# A nanobody against the helical face of a bacterial decarboxylase domain

A glutamate projects from one of the target's helices, with aromatic side chains and a stretch of nanobody backbone gathered around it. The target is an oxo-4-hydroxy-4-carboxy-5-ureidoimidazoline decarboxylase domain-containing protein from a Chloroflexota bacterium, and the binder is a 122-residue nanobody.

Target sequence: MSDDLRSVFERSPTLLERLIPRLTADDSPEDVVEKTRVIIEELPETDQIAILEAHPRIGAPVSTLSEPSRREQGAEAEASVLRELMTLQAQYERAFGFRFVVFVAGRSKEQLLPVLRERLTRSRHAELRAGIDAFLAISLDRLRKARAEAR

Starting binder sequence: QVQLVESGGGSVQPGESLRLSCQASGRDSRLFSAAWYRQAPGKQRELVARIHGSIEPTYGDSAWGRFTISRDNTRNTVYLQMTSLNVEDTAVYYCNGLSYSRSNLREKYNYWGRGTQVTVSS

A model of the two together, with the target as the first chain:
Amino acid sequence: MSDDLRSVFERSPTLLERLIPRLTADDSPEDVVEKTRVIIEELPETDQIAILEAHPRIGAPVSTLSEPSRREQGAEAEASVLRELMTLQAQYERAFGFRFVVFVAGRSKEQLLPVLRERLTRSRHAELRAGIDAFLAISLDRLRKARAEAR
Amino acid sequence: QVQLVESGGGSVQPGESLRLSCQASGRDSRLFSAAWYRQAPGKQRELVARIHGSIEPTYGDSAWGRFTISRDNTRNTVYLQMTSLNVEDTAVYYCNGLSYSRSNLREKYNYWGRGTQVTVSS
Repeated sequence: MSDDLRSVFERSPTLLERLIPRLTADDSPEDVVEKTRVIIEELPETDQIAILEAHPRIGAPVSTLSEPSRREQGAEAEASVLRELMTLQAQYERAFGFRFVVFVAGRSKEQLLPVLRERLTRSRHAELRAGIDAFLAISLDRLRKARAEAR
Repeated sequence: QVQLVESGGGSVQPGESLRLSCQASGRDSRLFSAAWYRQAPGKQRELVARIHGSIEPTYGDSAWGRFTISRDNTRNTVYLQMTSLNVEDTAVYYCNGLSYSRSNLREKYNYWGRGTQVTVSS
């Protein structure tokens, strides 16, 4: 559990310091994430933003893709898609003051373009909440996978 | 300490819709997560849907594409919108709620309602 938590939350030491004393051996990944939500809701906005800023921007190196054939099919469109994603993410950060975070859930980068465009139309408060929700969804997915691999 | 009361069950024909409600009441009745389970005659109780704070809901195989779980935290109410019902959906539907002690989040409280009957027959 402790190593899984450090892997999932490695860039959020303040969050871990608050979370670990509240965990029990019987906590499921869902329990951990719901406890994390309660803790985040008690944090000042600046600490919530720091949680979002710890996540990398979308546009990770192509070497992180698992399927070479998908890479070849989207080589040129993927480059233009990546450029647009970087432009929109910069716009998002200028508009709201924090990083765009989304739980990708198996979607392609092309499929994320309309998501990012729509989220740019929302209020700052709605987007801070959406970012935290995405962080929690990512954390849940990572915890579930770590639990399954340890079995 | 928390009471869960289901409502909205009843008899319908195949293809019709029902909306189940689960009202949570009592001291510290705000739920960390809530779920709908069901138990058909001769079957084990199975998860239908679970909802947390703002994490995407989880659905059991039996609910795929037809049911939607939602919650209203202001009213401490959880809903299950069921559409395209068929005979195999006939069951007692149970509300389940999970909460934790506010002070340290280490004491887990797991609550069950008494159930509401859903019957689908022509």

Every structure here is predicted, and every verdict on binding is computed from those structures, not measured. Numbering runs sequentially along each chain, without an antibody scheme. Each trial modifies the parent sequence, meaning the best design so far.

## CDR2 and CDR3 on the target's helices

What does H52F do in the binder's CDR2 loop? It is predicted to be damaging. His52 rests against target Glu30 and Glu34, and with phenylalanine the binder cannot be placed reliably. The polar histidine ring may suit these acidic neighbours better in this version of the loop.

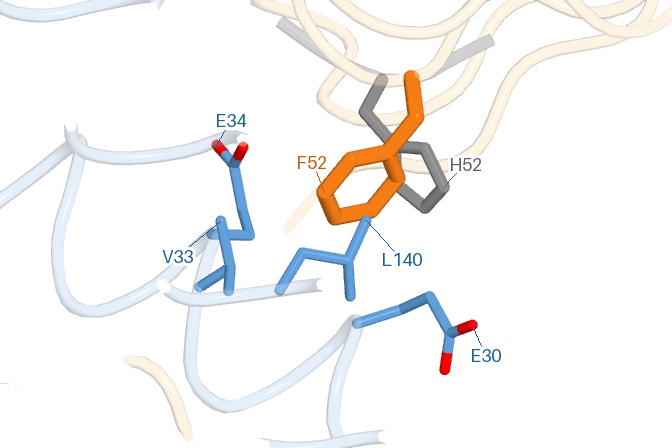
H52F is shown with target Glu30, Val33, Glu34 and Leu140, with the old side chain gray, the new one orange and target residues blue. Throughout, dashed lines are the polar contacts of just the one model drawn; some don't hold up in repeat predictions, and the text doesn't count them.

How does L105I, in CDR3, compare with the parent sequence? It ranks far lower. Leu105 lies against target Arg22, Lys35 and Val38, with a backbone hydrogen bond to Lys35, while the variant has no dependable binding position. Isoleucine is similarly hydrophobic, but its branch next to the backbone may spoil that fit.

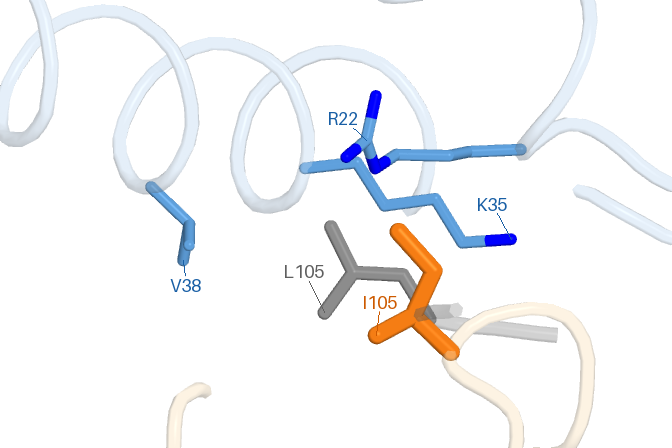
L105I is laid onto the parent's pose beside target Arg22, Lys35 and Val38.

What about I55F in CDR2 together with R106M in CDR3? The pair is much less likely to bind, by the model. Ile55 touches target Val33 and Leu140, and Arg106 hydrogen-bonds to the target backbone at Pro21 and Leu23. The variant's placement is uncertain. Phenylalanine may be too bulky, and methionine's side chain cannot donate those bonds, so either could be responsible.

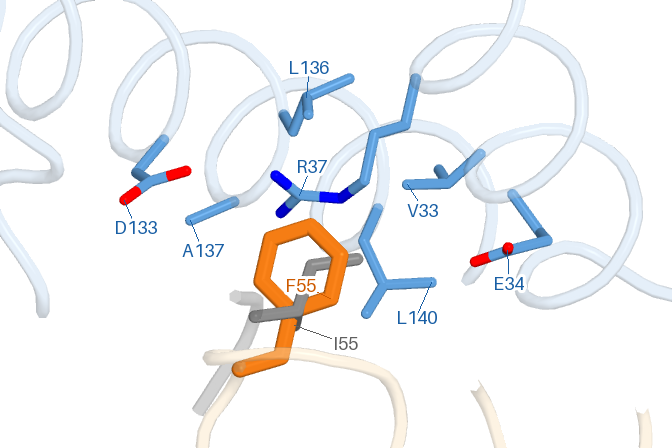
I55F is shown among target residues including Val33, Asp133 and Leu140.

Where does K108F, in CDR3, leave the design? It ranks far lower. Lys108 forms a salt bridge with target Asp31, which an uncharged ring cannot replace. That loss plausibly explains why no convincing complex emerges.

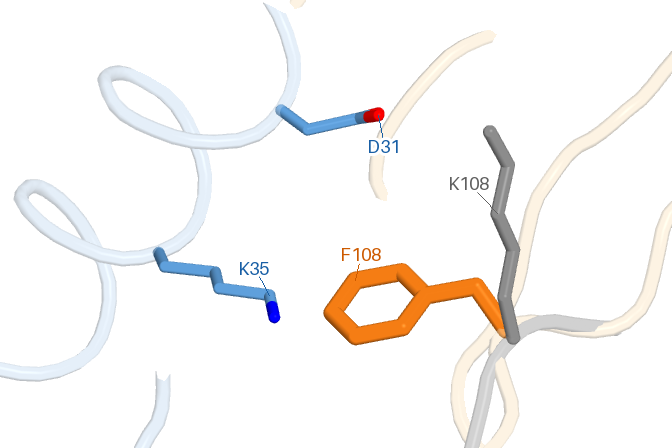
K108F is overlaid on the parent's pose near target Asp31 and Lys35.

What happens when H52F comes with G53L? The combination is predicted to be advantageous and becomes the parent sequence. Phe52 now meets target Glu30, Val33 and Leu140. Where Gly53 made a backbone hydrogen bond to target Glu34, Leu53 leans on target Arg37.

Nearby, binder Glu56 gains a salt bridge to target Arg144, while binder Ser54 loses its hydrogen bond to Asp133 and binder Phe32 leaves Lys35 and Val38. Since H52F alone ranks lower, leucine may help seat the ring on hydrophobic surface, although G53L is not tested alone.

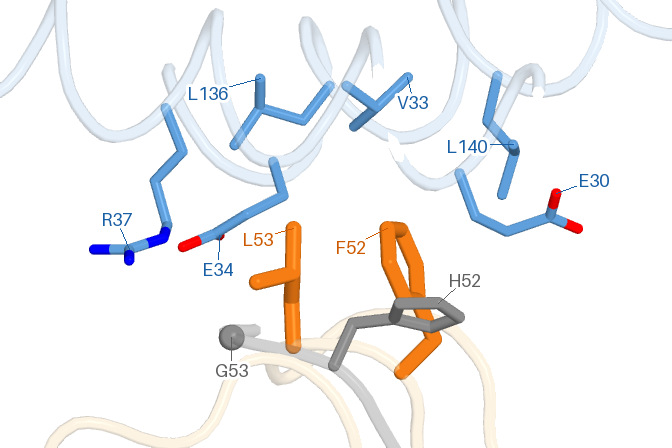
H52F and G53L appear with target residues including Glu30, Val33, Arg37 and Leu140.

## CDR1 and its CDR2 neighbours

How does R30V fare in CDR1? It is predicted to be severely damaging. Binder Arg30 forms a salt bridge with target Glu41 and lies along target Arg37, despite their shared positive charge. Valine is probably too short for either contact, and the binder's position becomes uncertain.

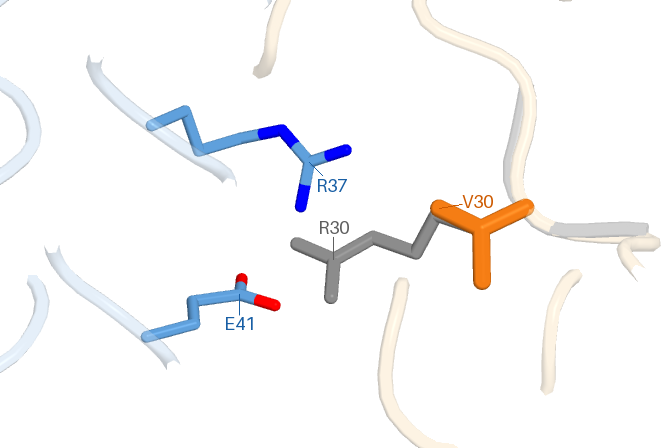
R30V is superimposed on the parent's pose beside target Arg37 and Glu41.

And if R30Y and A34L in CDR1 arrive with P57A in CDR2? The design ranks far higher, and all three are carried forward. Tyr30 gives up the salt bridge but stays against target Arg37. An aromatic ring may offer the reach that valine lacks without arginine's repulsion. Binder positions 34 and 57 make no consistent target contact before or after, but could affect loop shape, so tyrosine cannot take sole credit.

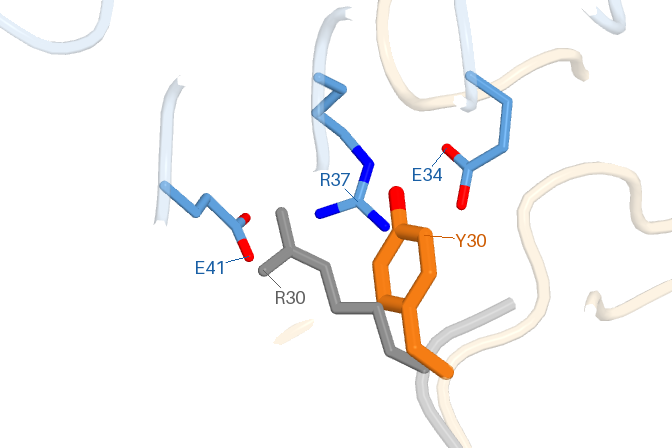
R30Y is shown with target Glu34, Arg37 and Glu41.

What does adding a hydroxyl through F52Y do? It makes the design much less likely to bind, by the model. Tyr52 keeps target Glu30 and Leu140 but loses Val33. Binder Leu53 also parts from target Arg37, and binder Ile55 from target Leu136. The hydroxyl may be hard to accommodate here, displacing the loop.

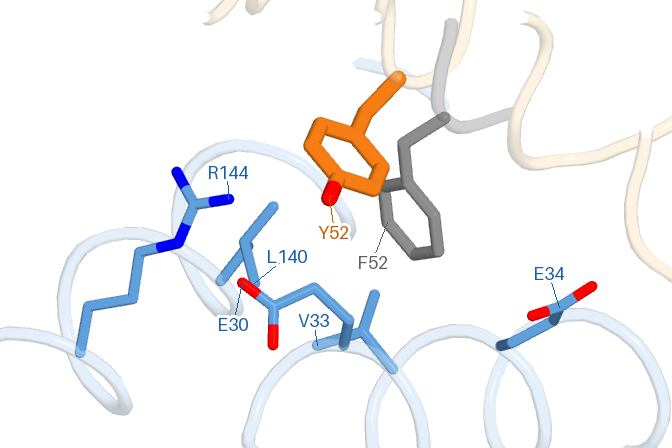
F52Y appears with target residues including Glu30, Val33 and Leu140.

What follows from L34A, which restores the binder's original alanine? It is predicted to be advantageous and enters the parent sequence. Neither side chain steadily touches the target, and the new proximity of binder Arg102 to the like-charged target Arg37 does not explain the gain. The earlier improvement therefore appears to come from R30Y, P57A or both.

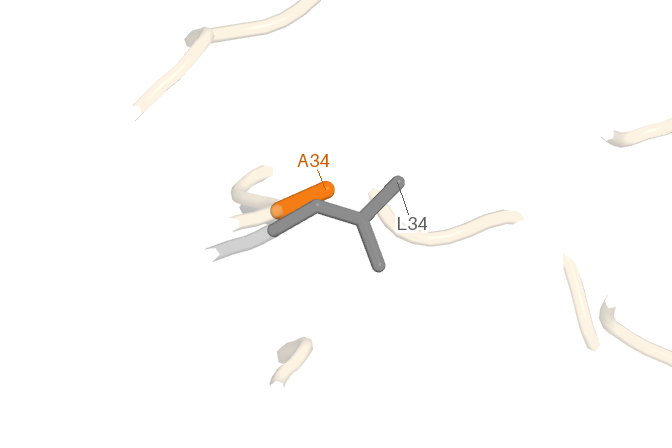
L34A is shown with no target residue close enough to draw.

## CDR3 beside target Lys35 and Val38

How is L105K received? It ranks lower. Leucine's contacts with target Arg22, Lys35 and Val38 disappear, and lysine finds no lasting replacement. Binder Tyr100 also loses its packing against target Asp31, as does binder Arg102 against Val38. A positive charge is probably unwelcome beside the target's arginine and lysine, whose carbon chains can accommodate leucine.

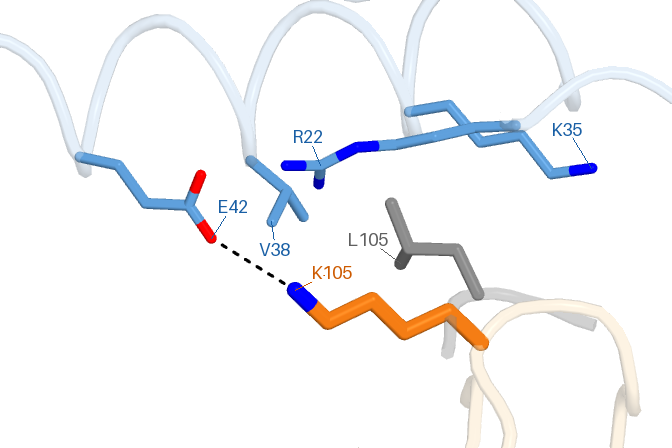
L105K is shown with target Arg22, Lys35, Val38 and Glu42.

## Around target Val33, Arg37 and Leu140

What comes of combining F52I and E56T in CDR2 with R102K in CDR3? The set is predicted to be highly damaging. Ile52 lacks phenylalanine's contact with target Val33. Thr56 only grazes target Leu140 and Arg144, giving up the salt bridge. Lys102 loses arginine's contact with target Val38 and its salt bridge to Glu41, yet remains near the positive Arg37. Any of these losses could contribute.

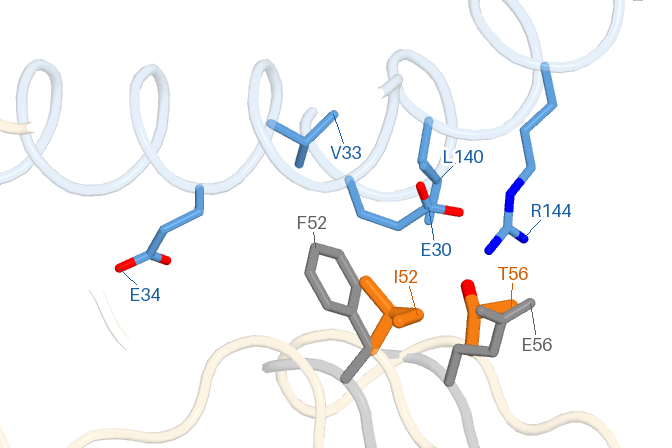
F52I and E56T appear with target residues including Val33, Leu140 and Arg144.

What is the effect of L53H? The variant ranks far lower. Histidine still touches target Arg37, but the binder shifts: its Tyr30 leaves Arg37, and its Phe52 trades target Val33 and Leu140 for Glu34. This suggests that leucine matters partly through how it positions its neighbours.

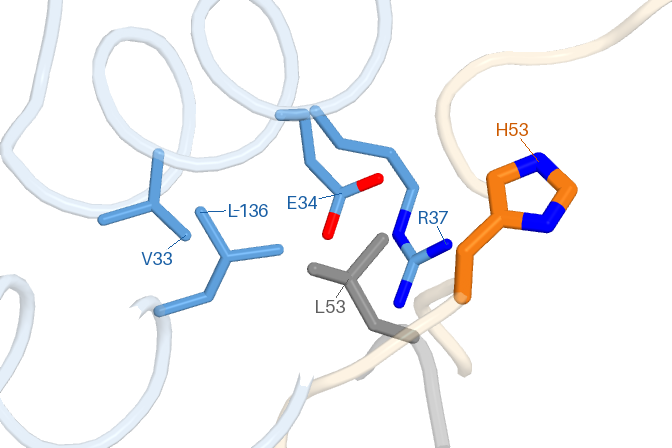
L53H is shown with target Val33, Glu34, Arg37 and Leu136.

What if the substitution is I55G? Binding becomes much less likely, by the model. In this parent sequence, Ile55 sits against target Asp133, Leu136 and Ala137. Glycine removes that side chain and may loosen the loop, and no trustworthy placement is found.

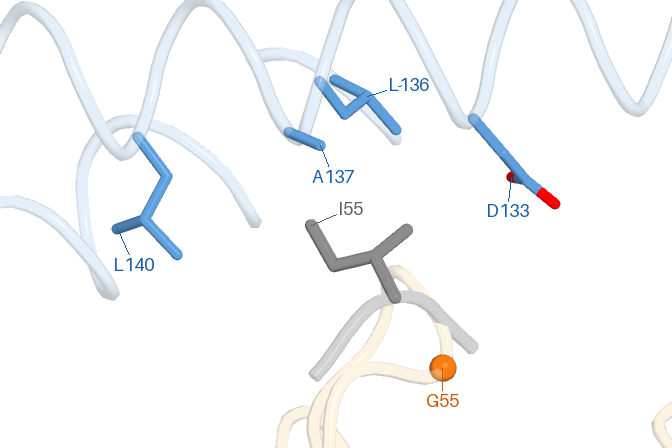
I55G is laid onto the parent's pose near target Asp133, Leu136, Ala137 and Leu140.

How do F52N and L53I do together? They rank far lower, with no reliably modelled complex. The small, polar asparagine probably cannot cover target Val33 and Leu140 as Phe52 does, and isoleucine may meet target Arg37 differently from leucine. Their effects cannot be separated.

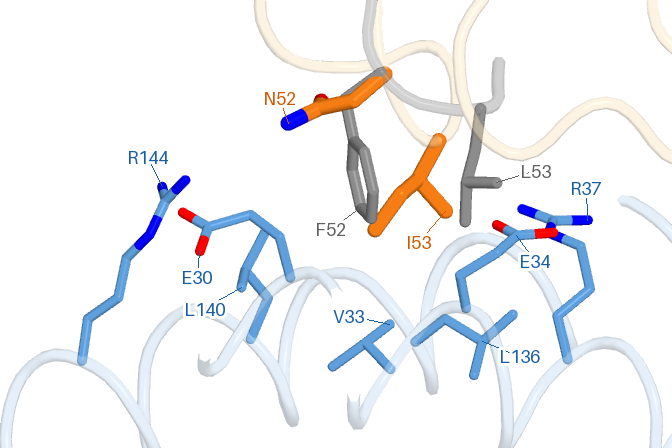
F52N and L53I appear with target residues including Val33, Arg37 and Leu140.

What does F52I do by itself? It is predicted to be strongly damaging. Ile52 retains target Glu30 but loses Val33 and Leu140. New contacts from binder Tyr30 to target Glu34 and from binder Leu53 to target Val33 do not compensate. Hydrophobicity alone seems insufficient without the ring's shape and reach.

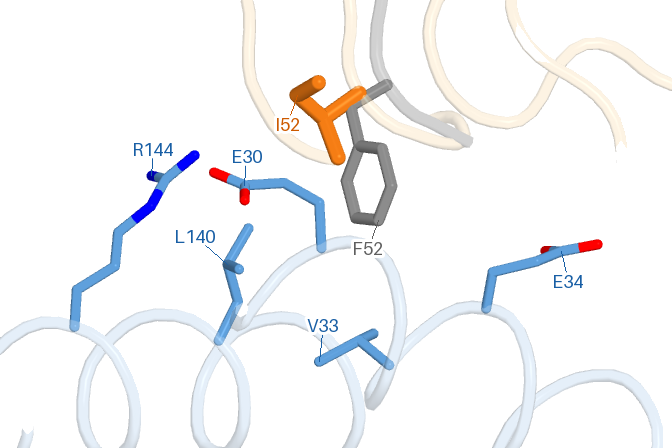
F52I is shown with target residues including Glu30, Val33 and Leu140.

## The whole interface

The best design carries R30Y, H52F, G53L and P57A. It ranks far higher than the start, and its interface is predicted with confidence.

Final binder sequence: QVQLVESGGGSVQPGESLRLSCQASGRDSYLFSAAWYRQAPGKQRELVARIFLSIEATYGDSAWGRFTISRDNTRNTVYLQMTSLNVEDTAVYYCNGLSYSRSNLREKYNYWGRGTQVTVSS

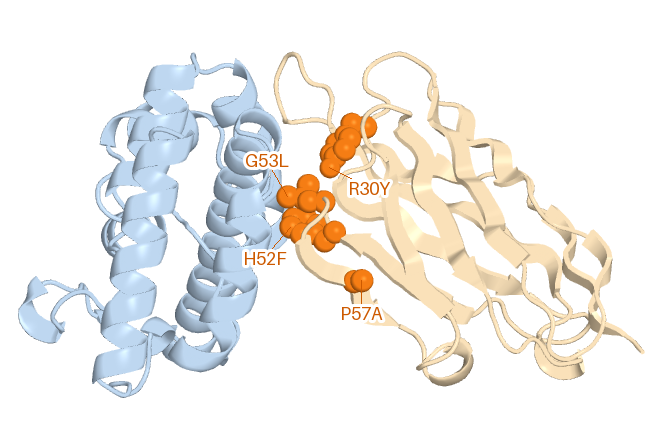
The final complex shows the target in pale blue and the binder in pale orange, with side chains that differ from the start as orange spheres.

The predictions favor a closely fitted hydrophobic CDR2: Phe52 on target Val33 and Leu140, partnered by Leu53 on Arg37, with Ile55 against Leu136 and Ala137. At binder position 30 they favor a side chain long enough to meet Arg37, with tyrosine in the best combination. In CDR3 they favor Leu105 against target Arg22, Lys35 and Val38, and a positive Lys108 opposite Asp31. The salt bridges from binder Glu56 to target Arg144 and binder Arg102 to target Glu41 also look worth keeping, though neither is tested alone.

The substitutions to avoid, by the model, are those that shorten the side chain at binder position 30, remove it at 55, put histidine at 53, add positive charge at 105 or replace the charge at 108 with a ring. Even close chemical relatives deserve caution, since the predictions strongly favor phenylalanine over tyrosine at 52 and leucine over isoleucine at 105.